Researcher: The target is a DUF469 domain-containing protein from Pseudomonadota, possibly a single domain of it: MAKNRSRRLRKKMHIDEFQELGFSVAWRFPEGTSEEQVDKTVDDFINDVIEPNKLAFDGSGYLAWEGLICMQEIGKCTEEHQAIVRKWLEEHKLEEVRTSELFDVWWD

The starting antibody Fv is: VH: QVQLVQSGAEVKKPGASVKVSCKASGYNFFRYSIHWVRQAPGQGLEWMGYISPGLGIIKYNEKFKGKATMTSDTSASTAYMELSSLRSDDTAVYYCARNKSFVHPLDYWGQGTTVTVSS VL: DIVMTQSPSTLSASVGDRVTITCKASQSVWSVLAWYQQKPGKAPKLLISDASTLQSGVPSRFSGSGSGTEFTLTISSLQPDDFATYFCQQYLQEPYTFGQGTKLEIK

Where does it sit?

Modeller: Across the target strands bearing Ser24 to Arg28 and Ala64 to Glu66, reaching loops around Tyr62 and Phe103. Binder residues carry H: or L: for the heavy or light chain, target residues have no prefix, and numbering is sequential along each chain. All structures and binding effects here are computed, not measured.

Researcher: Which way does H:V103L shift affinity?

Modeller: Sharply upward, by prediction. H:Val103 lies against Ala64, Trp65 and Glu66, whereas leucine meets Ser60 and Gly61 in a shifted pose. The H:Phe102 backbone gains a hydrogen bond to Ser60 and H:Ser101 reaches Glu66, while some light-chain contacts with Tyr62 go. The longer side chain may seat the loop better. This becomes the parent.

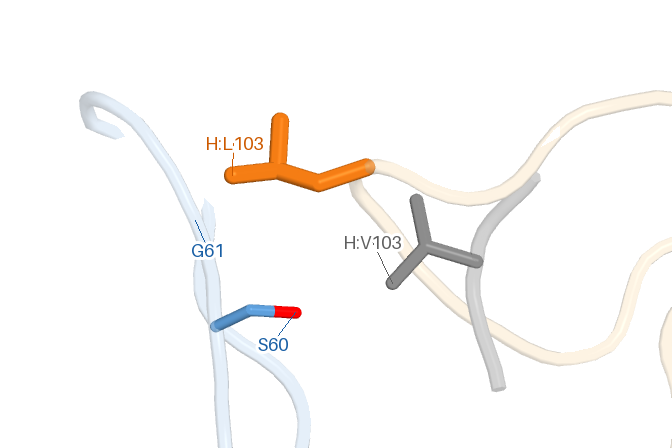
H:V103L beside Ser60 and Gly61, with the old side chain gray, the new one orange and target residues blue. Only one of the repeated predictions is pictured each time, with dashes for its possible hydrogen bonds; a bond that most other predictions lack is treated as absent in the text.

Researcher: Does H:Y32N/H:K100N improve or worsen binding?

Modeller: It greatly worsens predicted binding. H:Tyr32 has no stable target contact, H:Lys100 only grazes Glu66, and neither asparagine engages. Yet the pose moves and H:Ser101 leaves Glu66, so the original residues may support the loops indirectly.

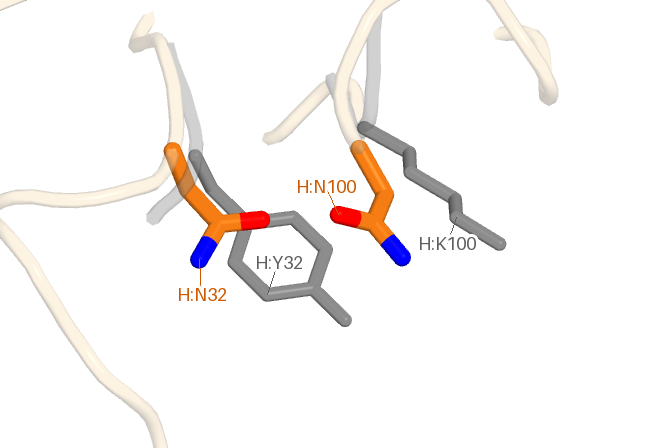
The H:Y32N/H:K100N substitutions, with no target residue close enough to draw.

Researcher: Does L:Q93V cost us anything?

Modeller: No, predicted binding holds about level. Glutamine and valine both rest against Tyr62, suggesting the amide is dispensable. The parent stays.

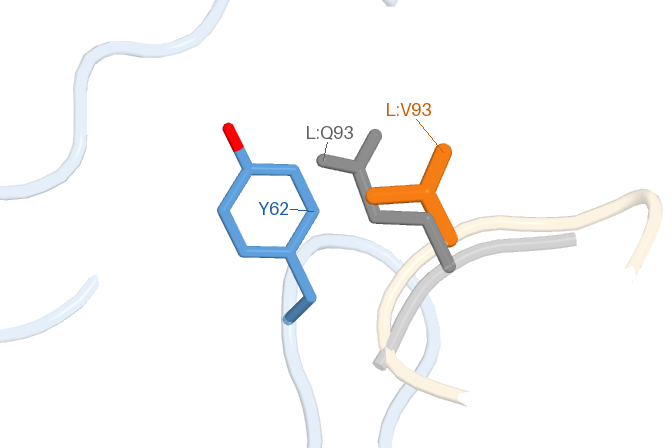
L:Q93V beside Tyr62.

Researcher: Does H:R31Y/H:L55R/H:S101G hold on as well as the parent?

Modeller: No, it is predicted to hold far less well. In the parent, H:Arg31 pairs with Asp108, H:Leu55 nestles against Ser24, Val25 and Ala26, and H:Ser101 touches Glu66. The variant cannot be placed reliably, so its contacts offer no explanation.

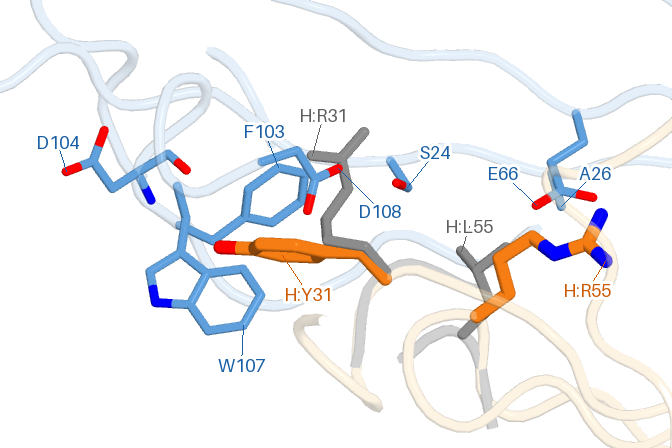
H:R31Y/H:L55R overlaid on the parent's pose, near Ser24, Ala26, Glu66, Phe103 and Asp108.

Researcher: How would H:F30R/H:G54Y/L:Q93W change the interaction?

Modeller: It is expected to weaken it severely. The parent has H:Phe30 against Glu101, H:Gly54 skimming Ser100 and L:Gln93 against Tyr62. Added bulk could crowd the interface, but without a trustworthy pose that is conjecture.

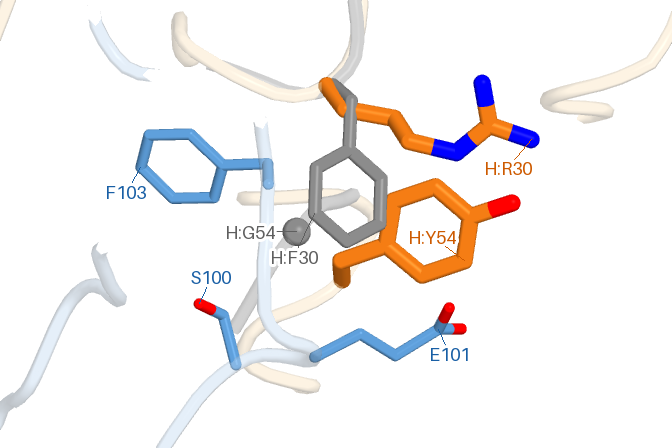
H:F30R/H:G54Y overlaid on the parent's pose, near Ser100, Glu101 and Phe103.

Researcher: In which direction does H:R31H/H:L103N move affinity?

Modeller: Steeply downward, in the prediction. Histidine keeps the Phe103 contact but loses arginine's salt bridge to Asp108. Asparagine gives up leucine's packing at Ser60 and Gly61, merely brushing Ala64 and Glu66 as the pose shifts. Either loss could matter.

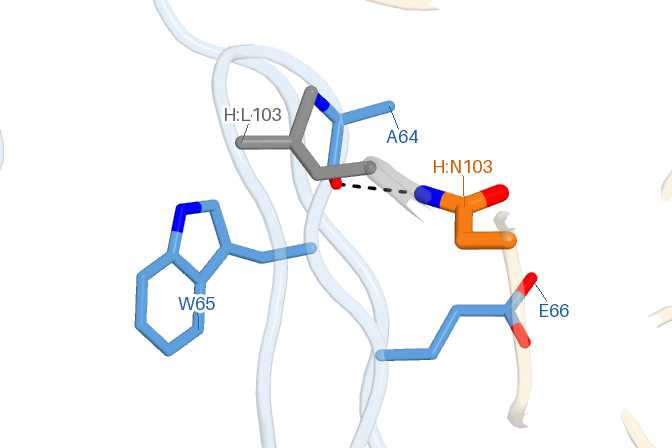
H:L103N beside Ala64, Trp65 and Glu66.

Researcher: Is binding better or worse with H:N28D/H:G54M?

Modeller: Predicted binding is worse. Methionine adds contacts with Ser24 and Phe103 that glycine lacks, but H:Leu55 loses Thr99. Aspartate loses asparagine's faint contact with Asp108, perhaps through charge repulsion. The parent still carries only H:V103L.

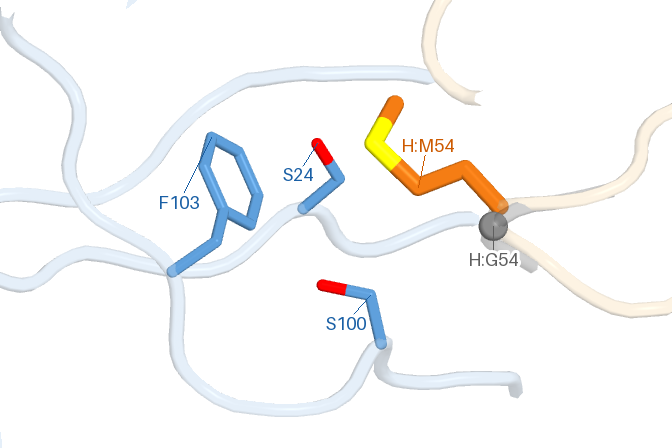
H:G54M beside Ser24, Ser100 and Phe103.

Researcher: Is there a binding cost to H:N28R/H:G56E?

Modeller: No, there is a predicted gain. Where asparagine hardly reaches the target, H:Arg28 forms a salt bridge with Asp108, hydrogen bonds to the Asp104 backbone and leans on Trp107. H:Glu56 loses glycine's backbone hydrogen bond to Arg98. A long cation plausibly suits that acidic end of the target, although this step doesn't separate the substitutions. Both enter the parent.

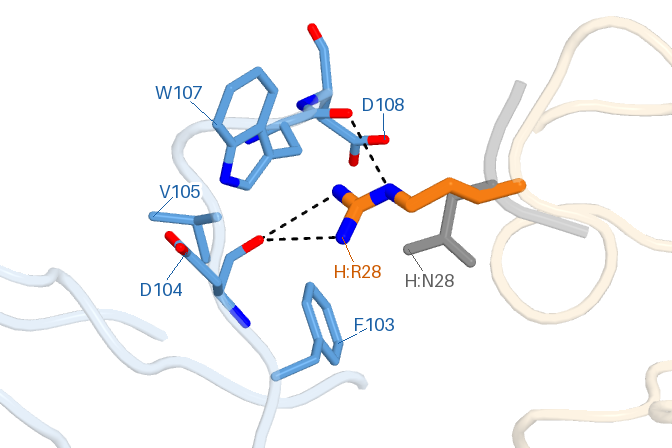
H:N28R beside Asp104, Trp107 and Asp108.

Researcher: Does L:W30M/L:L92V keep its hold on the target?

Modeller: No, its modelled hold is much weaker. L:Trp30 and L:Leu92 both press against Tyr62 in the parent. Smaller side chains might cover that ring poorly, but no dependable pose emerges to show it.

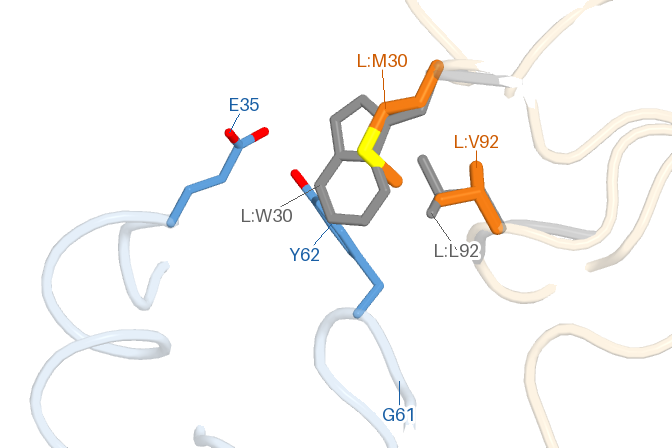
L:W30M/L:L92V overlaid on the parent's pose, near Glu35, Gly61 and Tyr62.

Researcher: What would the reversal H:L103V do to the interaction?

Modeller: It would greatly weaken it, by prediction. Valine retains Gly61 but loses Ser60. The pose shifts, breaking the H:Phe102 hydrogen bond to Ser60 and the H:Ser101 contact with Glu66. This mirrors the first step and supports the idea that leucine's reach positions the loop.

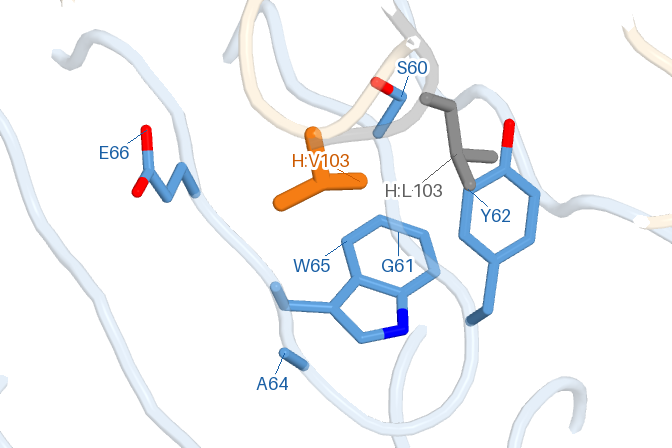
H:L103V beside Ser60, Gly61, Tyr62 and Glu66.

Researcher: Which way does affinity go with H:R28Q/H:L55F?

Modeller: Computed affinity falls a long way. Glutamine forfeits arginine's salt bridge, hydrogen bond and Trp107 packing. Phenylalanine keeps much of leucine's patch and adds a backbone hydrogen bond to Arg98, but loses Thr99 and Ser100. Lost charge, altered shape or both may be responsible.

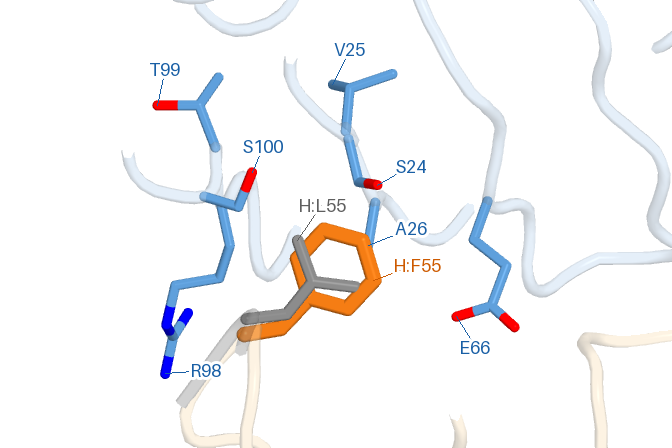
H:L55F among Ser24 to Ala26, Glu66 and Arg98 to Ser100.

Researcher: Does H:F30D/H:R31N help or harm binding?

Modeller: It harms predicted binding badly. Aspartate abandons phenylalanine's contact with Phe103. Asparagine still touches that ring, but offers Asp108 a neutral hydrogen bond in place of a salt bridge. A more negative loop probably suits this acidic region poorly.

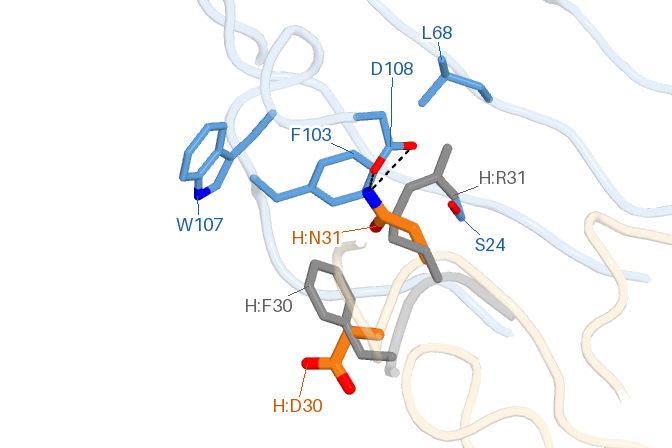
H:F30D/H:R31N near Phe103, Trp107 and Asp108.

Researcher: Do we give up any binding with H:F102P/L:W30R/L:Q93L?

Modeller: No, predicted binding improves. Proline preserves phenylalanine's packing on Ala64 to Glu66 and its backbone hydrogen bond to Ser60, possibly while stiffening the loop, though H:Leu103 slips off Ser60. L:Arg30 trades tryptophan's Tyr62 contact for a salt bridge with Glu35 on a helix. L:Leu93 covers Leu63 as well as Tyr62. No single substitution can take the credit, and all three join the parent.

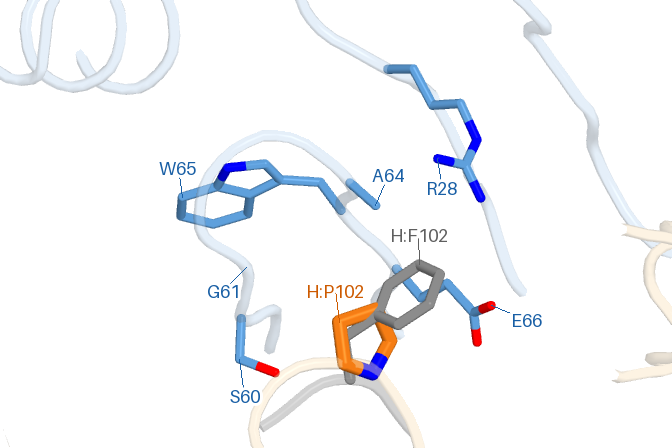
H:F102P beside Ser60, Ala64, Trp65 and Glu66.

Researcher: Does H:R28K/H:L55H/H:K59Q hold on equally well?

Modeller: No, far less well in the prediction. Lysine touches Asp108 without arginine's salt bridge or its bond to Asp104. Histidine loses leucine's contacts with Arg98 to Ser100, and glutamine reduces the Glu96 salt bridge to a hydrogen bond. The pose moves, and H:Tyr50 loses its hydrogen bond to the target's Arg28.

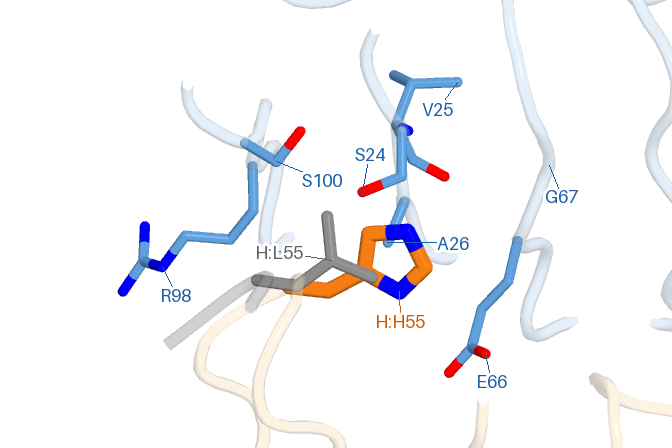
H:L55H near Ser24 to Ala26, Glu66 and Arg98.

Researcher: How would H:S101D/L:L92A affect the interaction?

Modeller: It is predicted to weaken it drastically. Aspartate would put a negative charge where serine meets Glu66, and alanine would shorten the side chain resting on Tyr62. Both are only possible causes, since the variant's placement is uncertain.

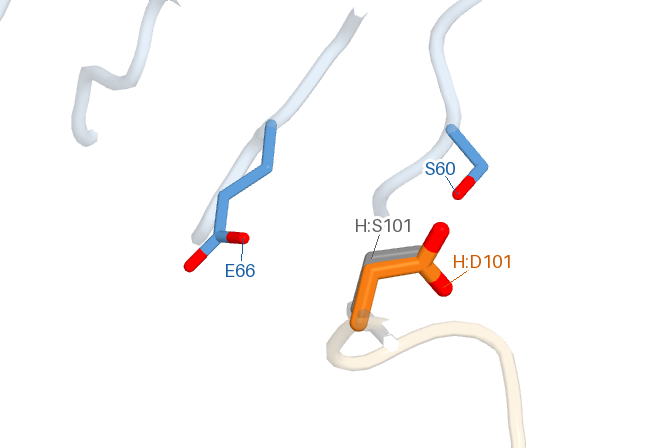
H:S101D overlaid on the parent's pose, near Ser60 and Glu66.

Researcher: Which design ranks highest overall?

Modeller: The current parent, carrying H:N28R/H:G56E/H:F102P/H:V103L/L:W30R/L:Q93L. It has a confidently modelled interface and is predicted to bind far better than the start. Its sequence is: VH: QVQLVQSGAEVKKPGASVKVSCKASGYRFFRYSIHWVRQAPGQGLEWMGYISPGLEIIKYNEKFKGKATMTSDTSASTAYMELSSLRSDDTAVYYCARNKSPLHPLDYWGQGTTVTVSS VL: DIVMTQSPSTLSASVGDRVTITCKASQSVRSVLAWYQQKPGKAPKLLISDASTLQSGVPSRFSGSGSGTEFTLTISSLQPDDFATYFCQQYLLEPYTFGQGTKLEIK

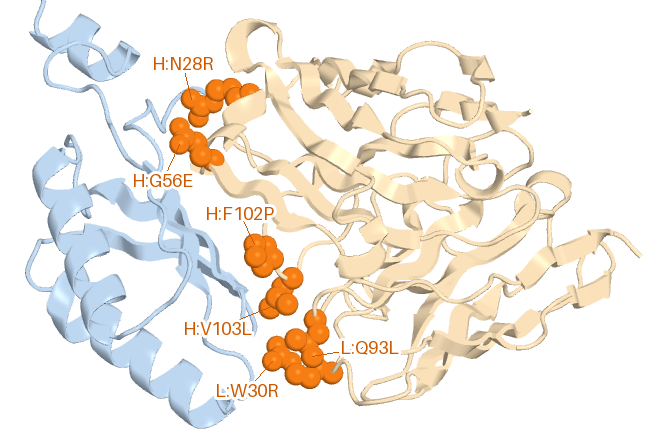
The final complex, with the target pale blue, the binder pale orange and side chains that differ from the start as orange spheres.

Researcher: So what does this target want from a binder?

Modeller: The predictions most clearly favor H:Leu103 over valine beside Ser60 and Gly61, a comparison isolated in both directions. Other preferences come from combined substitutions and are less certain. On the strands they favor aliphatic H:Leu55, small neutral H:Ser101 and H:Pro102. Toward the acidic end they favor H:Arg28 and H:Arg31 for Asp108, with aromatic H:Phe30 against Phe103. Hydrophobic L:Leu92 and L:Leu93 cover Tyr62, while L:Arg30, H:Lys59 and L:Glu94 pair with the target's Glu35, Glu96 and Arg28, respectively.

They disfavor combinations that remove the heavy-chain arginines, bring acids near Asp108 or Glu66, shrink L:Leu92, enlarge H:Gly54, or replace H:Leu55 with a charged or aromatic side chain.